Changing an antibody Fv against a four helix bundle protein

The target is a four helix bundle protein from Chitinophagaceae.

Target sequence: MFLKLNHQKLDVYDASQRLVFECYKLCKSLPPEERFGMISQVRRAALSIHLNISEGASRKSQTERKRYYEIARGSIVELDASLDVANSLNYIRKEDISDLGKAIIRCFQILSGLMR

Starting Fv, with heavy (H:) and light (L:) chains each numbered sequentially: VH: EVQLQQSGPELVQPGASVKISCKTSGYPFELFLVHWVKQSHGKSLEWIGGIIAASGETSYKQSFKDKATLTVDKSSSTAYMELNSLTSEDSAVYYCATIGFLYWGQGTLVTVSA VL: DILLTQSPAILSVSPGERVSFSCRASQSIDFRLHWFQQRINGSPRLLIEYANMLVSGIPSRFSGSGSGTDFTLTINSVESEDIADYYCQQSFTDTRTFGSGTKLEIK

Computed backbone of the complex, before any changes:
């Protein structure tokens, strides 16, 4: 069970789940015409973060774990950039996604700590 | 809207088993971990364990490994906790929670009496 | 398991006063400390995640601070609806643990 490889695995798993939840909540506010564009990109980034965290947590080697955590952290950066685009298109306002912003920051911080 | 609806109160005899349900709605159940928490009267909250809905993989606090069994039914978006070999020490309110403890069920009172 | 010590066990304050709840961890848990409110006959409610991140829908009078071993929940102007028990929880280890709680009373 990948939850047993690192005593902090449940924390990063829960943090990534909160991030996924906030992303899915965001997607409900995006226009339907973005289903195959912005919505698809946000959902893919969210799943990439979660899957790479899950994959890293299952690895025995610290070097391999760090590799997957780096990929997850990169996907968080991509997600944050996608939010810039959504804001520029007036699909969202910063005050309406403060929970998502907090989830991004914390998930990024936890992953950075796990990679040291 | 995310909702966790737990099964009703249970009055049971020592030595029996009880199975508590936590029916979820309003979110993609398979993506999330479901946590279970015990609260004895006048006492703090105690984490029992968690289950990943997609895989059924579980993690338990050591003291609950032989007491509690966590399962899910994906088709009904329902998580379950079975408590076995009940004693008076198991009398408590039991909660389910999900999305990192953001959403909680209403609690299920279990009373073990002779 | 990581021990979380909450103090005091009971806080008794007047409406409008500032109140602070203390939670001390037996070892460093970095920023992985969360705060819950539980009103009588209610389920726990998440107030603050990761030491200082206020949850959406929670009044702005609530705030959290601290890192490492010493954490504080603050209500800057207590209201009657804040009568509840308050618990801290750590997520640094897979075995989540909760503090013993602080009861807030309003006079």
């Amino acid at each position: 069970m990948f939850l047993k490889l690192n005593h902090q695995k449940l924390d990063v798993y829960d943090a990534s789940q909160r991030l996924v939840f906030e992303c899915y909540k965001l997607c409900k506010s995006l226009p339907p015409e973005e289903r195959f564009g912005m919505i698809s990109q946000v959902r893919r980034a969210a799943l990439s973060i979660h899957l790479n965290i899950s994959e890293g947590a299952s690895r025995k080697s610290q070097t391999e774990r760090k590799r997957y955590y780096e990929i997850a952290r990169g996907s968080i950066v991509e997600l944050d950039a996608s939010l810039d685009v959504a804001n520029s298109l007036n699909y969202i306002r910063k005050e309406d996604i403060s929970d998502l912003g907090k989830a991004i920051i914390r998930c990024f911080q936890i992953l950075s700590g796990l990679m040291r | 809207e995310v909702q966790l609806q737990q099964s009703g109160p249970e009055l049971v005899q020592p030595g029996a088993s009880v199975k508590i349900s936590c029916k979820t709605s309003g979110y993609p159940f398979e993506l999330f971990l479901v946590h279970w928490v015990k609260q004895s009267h006048g006492k703090s909250l105690e984490w029992i364990g968690g289950i990943i809905a997609a895989s059924g993989e579980t993690s338990y606090k050591q003291s609950f490994k032989d007491k509690a069994t966590l399962t899910v039914d994906k088709s009904s978006s329902t998580a379950y906790m079975e408590l076995n070999s009940l004693t008076s020490e198991d009398s408590a309110v039991y909660y389910c929670a999900t999305i990192g403890f953001l959403y909680w069920g209403q609690g299920t009172l279990v009373t073990v009496s002779a | 398991d990581i021990l979380l010590t909450q103090s005091p066990a009971i806080l008794s304050v007047s409406p409008g006063e500032r109140v602070s709840f203390s939670c001390r961890a037996s070892q460093s848990i970095d920023f992985r400390l969360h705060w819950f409110q539980q009103r009588i006959n209610g389920s726990p409610r998440l107030l603050i995640e990761y030491a200082n991140m206020l949850v959406s829908g929670i009044p702005s009078r609530f705030s959290g601070s601290g890192s490492g071993t010493d954490f504080t929940l603050t209500i800057n102007s207590v209201e009657s609806e804040d009568i509840a028990d308050y618990y801290c929880q750590q997520s640094f280890t897979d075995t989540r643990t909760f503090g013993s709680g602080t009861k807030l009373e309003i006079k």

All structures and effects on binding are computed estimates, and none has been tested by experiment.

Q: The first trial changes L:Arg96 to Asn in CDR-L3. How does it compare with its parent, the best design so far?

A: The modelled interface is about the same, and the parent stays. Arginine forms a salt bridge with target Asp14, whereas the shorter, neutral asparagine only grazes Leu10 (unprefixed residues are the target's). The bridge seems dispensable here.

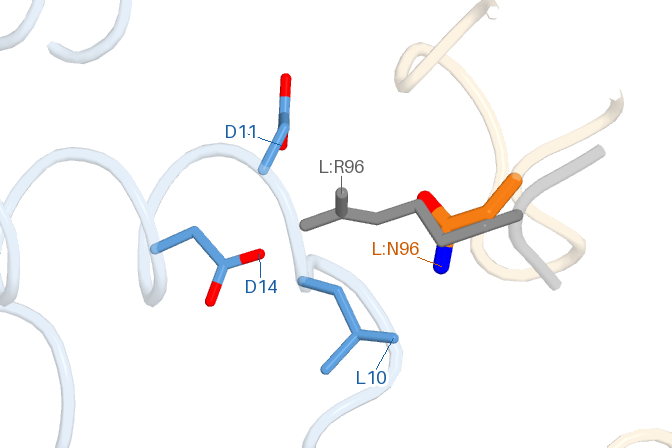
L:Arg96 to Asn near Leu10, Asp11 and Asp14, with the old side chain gray, the new one orange and target residues blue. Only one of the repeated predictions is pictured each time, with dashes for its possible hydrogen bonds; only those that persist from model to model count as bonds in the text.

Q: What happens on changing L:Met53 to Glu in CDR-L2?

A: The modelled interface improves, and this becomes the parent. Methionine lies against Lys102, Ile105 and Arg106, while glutamate rests on Arg106 and forms a salt bridge with it. Matching the charge of this basic patch apparently outweighs the lost packing and the loss of hydrogen bonds from L:Tyr50 and L:Asn52 to Arg106.

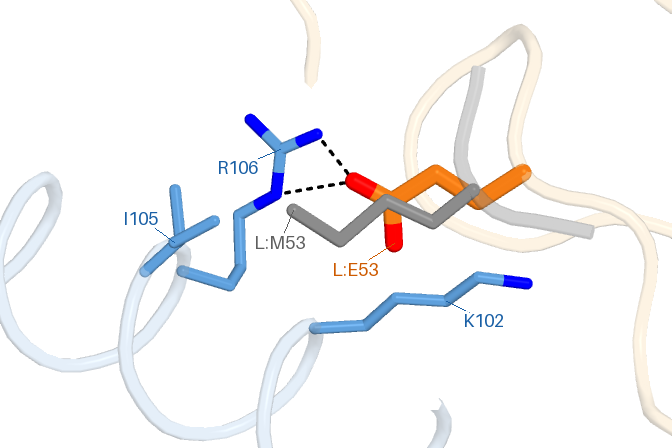
L:Met53 to Glu beside Lys102, Ile105 and Arg106.

Q: Does it help to change L:Glu53 to Leu together with L:Ser91 to Ile in CDR-L3?

A: No, the modelled interface deteriorates, so the parent is kept. Leucine contacts Lys102 and Arg106 but cannot make the salt bridge. Isoleucine lacks the hydroxyl through which serine hydrogen-bonds to Asp11, and hardly reaches that residue. Each change removes a polar partner from a charged group, so either could be responsible.

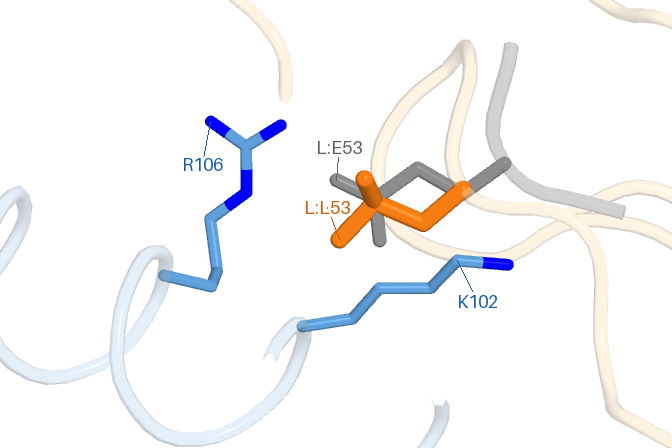
L:Glu53 to Leu beside Lys102 and Arg106.

Q: What follows from changing H:Tyr27 to Trp in CDR-H1 and H:Ile52 to Met in CDR-H2?

A: The pair improves the modelled interface and is carried forward. Tyrosine touches Phe21, while the larger indole spans Val20, Phe21 and Tyr24, although H:Pro28 and H:Phe32 lose contacts. Methionine sits against Tyr13 as isoleucine does. Broader cover of a hydrophobic patch is a plausible explanation, but neither change is tried alone.

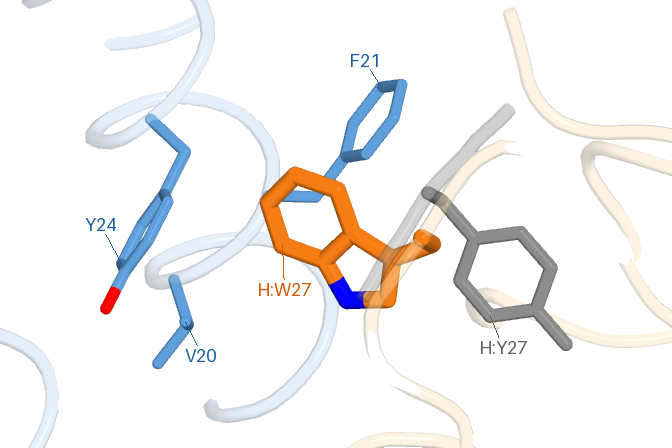
H:Tyr27 to Trp beside Val20, Phe21 and Tyr24.

Q: How does the design respond to changing H:Phe32 to Gln in CDR-H1?

A: With glutamine the modelled interface improves, giving a new parent. The phenyl ring only skims Gln17, whereas glutamine settles against it. A flexible, polar side chain may suit this polar neighbor better, though H:Leu31 and H:Ile99 lose backbone hydrogen bonds to Gln17, so the contacts explain the gain only partly.

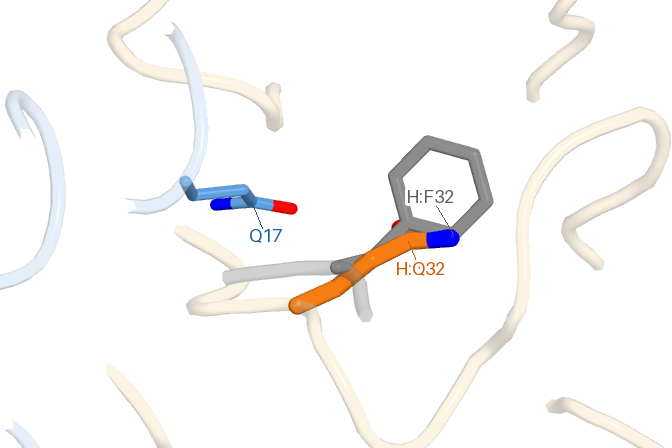
H:Phe32 to Gln beside Gln17.

Q: Suppose a trial changes H:Trp27 to Ile and L:Asp94 to Arg in CDR-L3. What results?

A: The modelled interface deteriorates sharply, and both changes are dropped. Isoleucine keeps Phe21 but gives up Val20 and Tyr24. Aspartate nestles against His7, Gln8 and Leu10 and hydrogen-bonds to the backbone of Lys9 and Leu10, while arginine makes only glancing contacts. A small carboxylate can accept bonds from backbone amides as arginine cannot, but the lost hydrophobic cover may also matter.

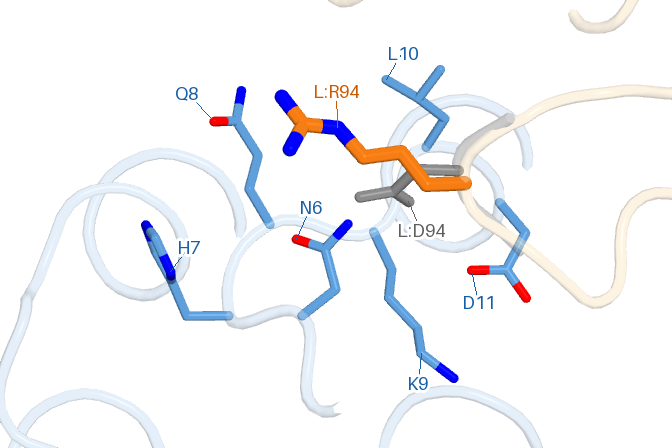
L:Asp94 to Arg beside the stretch from Asn6 to Asp11.

Q: What about changing L:Asn52 to Ala in CDR-L2?

A: The modelled interface holds level, and the parent remains. Asparagine only brushes Arg106 in this parent, and alanine has no consistent target contact, so there is probably little to lose.

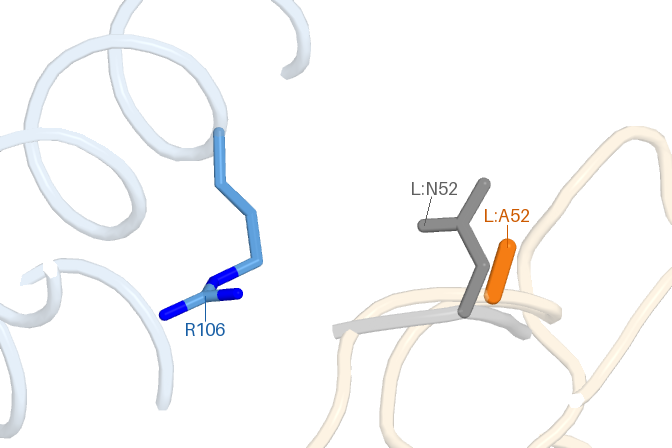
L:Asn52 to Ala near Arg106.

Q: Where does changing L:Arg32 to Tyr in CDR-L1, along with L:Glu53 to Asp, lead?

A: It leads to an improved modelled interface and a new parent. Tyrosine gives up arginine's salt bridge to Asp11 but lies against both Asp11 and Ile110. The shorter aspartate keeps the bridge to Arg106 and now rests on it as well as on Lys102. Elsewhere, H:Trp27 gains a hydrogen bond to Gln17 as H:Gln32 loses its contact there. The added packing may explain the gain, though the two changes cannot be separated.

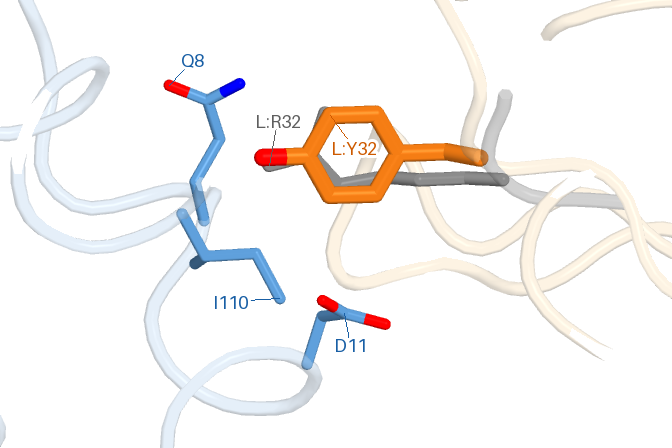
L:Arg32 to Tyr near Gln8, Asp11 and Ile110.

Q: What is the effect of changing H:Leu33 to Ser in CDR-H1 and L:Asp53 to Glu?

A: A large deterioration of the modelled interface leaves the parent in place. Serine hydrogen-bonds to Gln17 but abandons leucine's nonpolar contacts with Leu10 and Tyr13, and L:Asp94 loses its bonds to the backbone of Lys9 and Leu10. Glutamate retains aspartate's contacts and serves well in earlier parents, making serine the likelier cause.

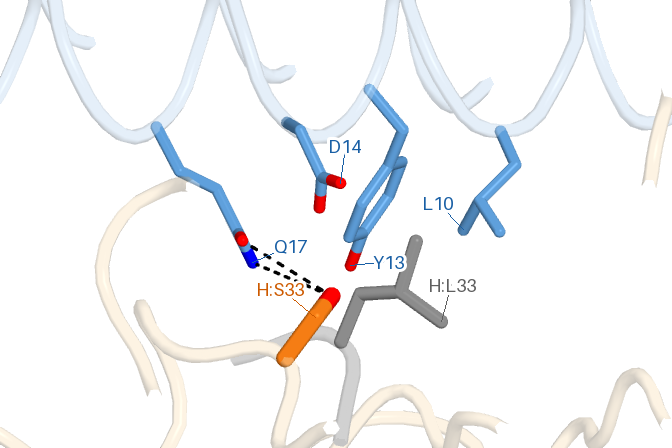
H:Leu33 to Ser near Leu10, Tyr13, Asp14 and Gln17.

Q: How does a trial changing L:His34 to Lys in CDR-L1 and L:Phe92 to Ser in CDR-L3 fare?

A: The modelled interface deteriorates markedly, and neither change is kept. Histidine's faint contact with Asp11 disappears, as does the backbone hydrogen bond from L:Phe92 to Gln8. Neither replacement steadily touches the target, and L:Tyr50 loses its hold on Asp11. The original rings may support the surrounding loops, since their direct contacts seem too modest to explain the drop.

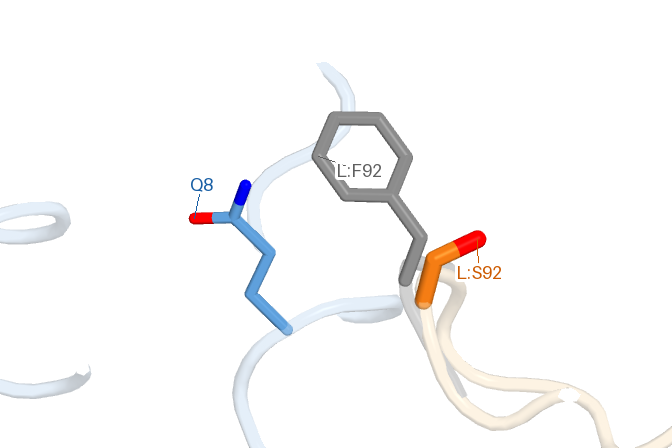
L:Phe92 to Ser near Gln8.

Q: And if the changes are L:Tyr32 to Lys and L:His34 to Pro?

A: Here too the modelled interface deteriorates greatly, so the parent stands. Lysine forms a salt bridge with Asp11 but loses Ile110, as does neighboring L:Phe31. Proline makes no stable target contact and may distort the backbone. Both trials replacing L:His34 fare badly, which suggests a supporting role without isolating it.

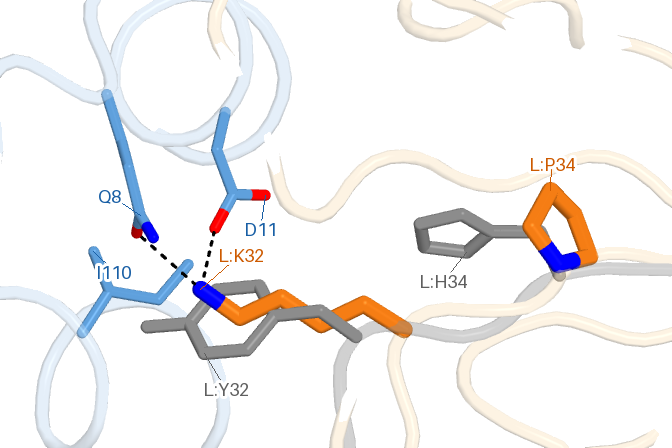
L:Tyr32 to Lys and L:His34 to Pro near Gln8, Asp11 and Ile110.

Q: Does changing H:Leu102 to Met in CDR-H3 make a difference?

A: The modelled interface is essentially unchanged, and leucine stays. Both side chains lie against Arg18 and Phe21, so these similarly sized hydrophobic residues appear interchangeable here.

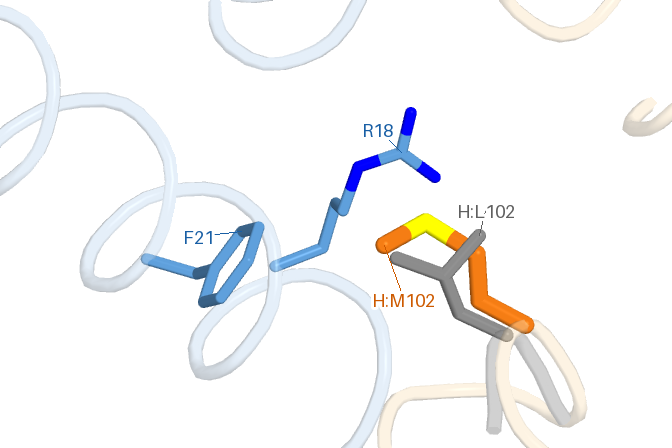
H:Leu102 to Met beside Arg18 and Phe21.

Q: What comes of changing H:Leu31 to Phe in CDR-H1 and L:Asp53 to Met?

A: The modelled interface deteriorates, and the pair is set aside. Leucine lightly touches Tyr13, Gln17 and His50, while phenylalanine reaches Leu47 and makes a backbone hydrogen bond to Tyr13. Methionine adds contact with Ile105 but forfeits the Arg106 salt bridge. That loss fits the earlier preference for an acid here, although phenylalanine may contribute.

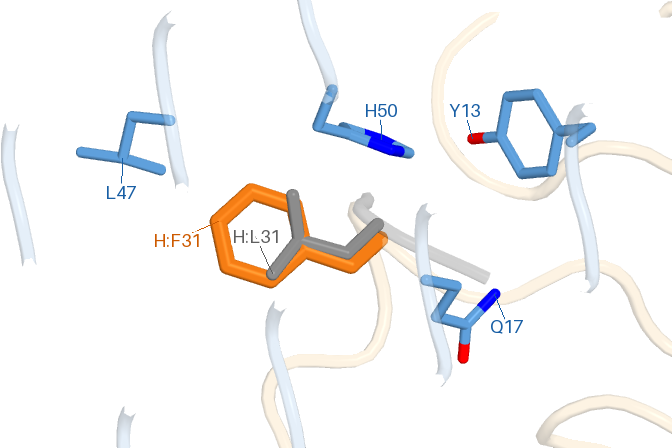
H:Leu31 to Phe near Tyr13, Gln17, Leu47 and His50.

Q: What does changing H:Ser59 to Val in CDR-H2 do?

A: It leaves the modelled interface much as it is, and the parent is retained. Serine skims Lys9 and Leu10, while valine sits against Leu10. The extra contact may add little because H:Leu33 and H:Trp47 already cover that residue.

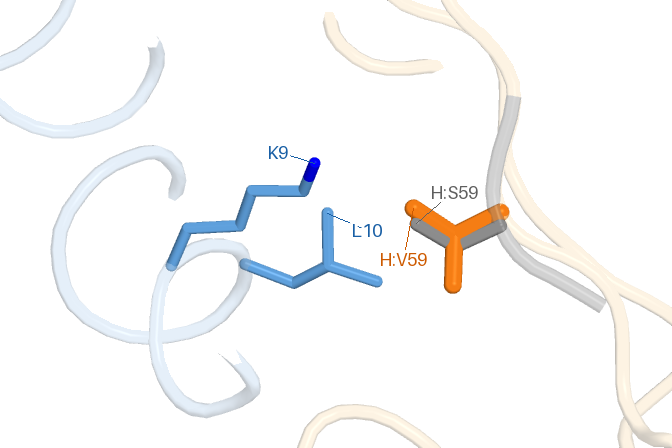
H:Ser59 to Val beside Lys9 and Leu10.

Q: What happens when a trial changes L:Ser91 to Asp and L:Asp94 to Val?

A: The modelled interface deteriorates severely, and the parent is kept. The binder shifts on the target, and the new aspartate pairs with Arg106 where serine had bonded to Asp11. Valine loses the hydrogen bonds to His7, Lys9 and Leu10, leaving only marginal contacts. Repulsion between L:Asp91 and Asp11, loss of the backbone anchor, or both could drive the shift.

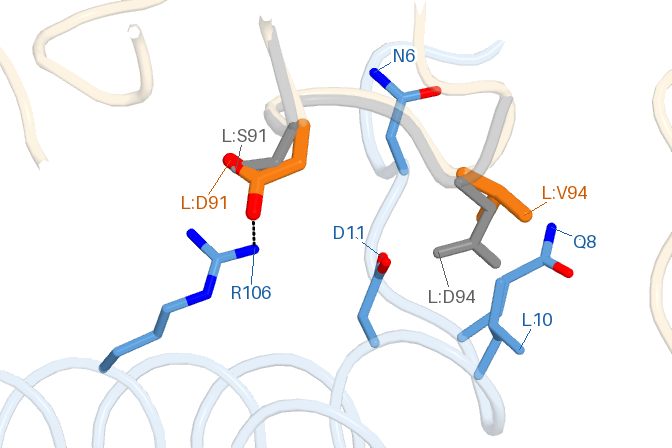
L:Ser91 to Asp and L:Asp94 to Val near Gln8, Leu10, Asp11 and Arg106, with the old binder laid onto the new pose.

The best design overall comes from the eighth trial and carries H:Trp27, H:Gln32, H:Met52, L:Tyr32 and L:Asp53. Its modelled interface is far better than the starting one and is predicted with confidence.

Final Fv: VH: EVQLQQSGPELVQPGASVKISCKTSGWPFELQLVHWVKQSHGKSLEWIGGIMAASGETSYKQSFKDKATLTVDKSSSTAYMELNSLTSEDSAVYYCATIGFLYWGQGTLVTVSA VL: DILLTQSPAILSVSPGERVSFSCRASQSIDFYLHWFQQRINGSPRLLIEYANDLVSGIPSRFSGSGSGTDFTLTINSVESEDIADYYCQQSFTDTRTFGSGTKLEIK

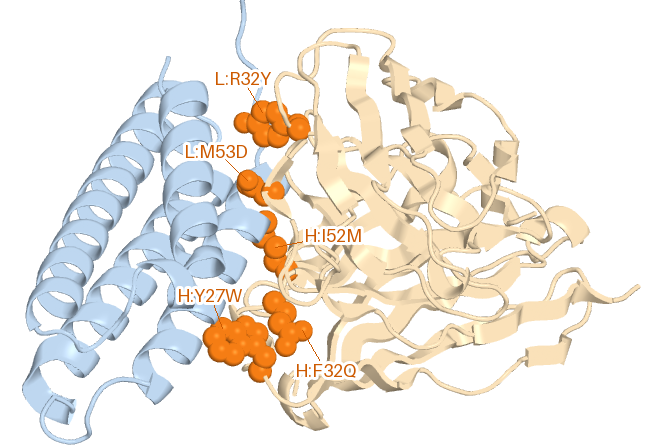
The final complex, with the target pale blue, the binder pale orange and side chains that differ from the start as orange spheres.

On the heavy chain, the predictions favor broad hydrophobic cover: a large aromatic like H:Trp27 across Val20, Phe21 and Tyr24, and nonpolar side chains like H:Leu33 and H:Met52 at Tyr13. Leucine or methionine serves at H:102, against Arg18 and Phe21, and glutamine is preferred to phenylalanine at H:32.

On the light chain, they favor an acid at L:53 facing Arg106, the clearest chemical preference. Evidence from paired changes also supports an aromatic at L:32 reaching Ile110, a small hydrogen-bonding residue like L:Ser91 at Asp11, and L:Asp94 gripping the backbone of Lys9 and Leu10. The substitutions tried at L:52, L:96 and H:59 make little difference.

The predictions argue against hydrophobic residues at L:53 and, less certainly, against shrinking H:Trp27 or H:Leu33, placing an acid or bulky nonpolar group at L:91, and replacing L:Asp94, L:His34 or L:Phe92.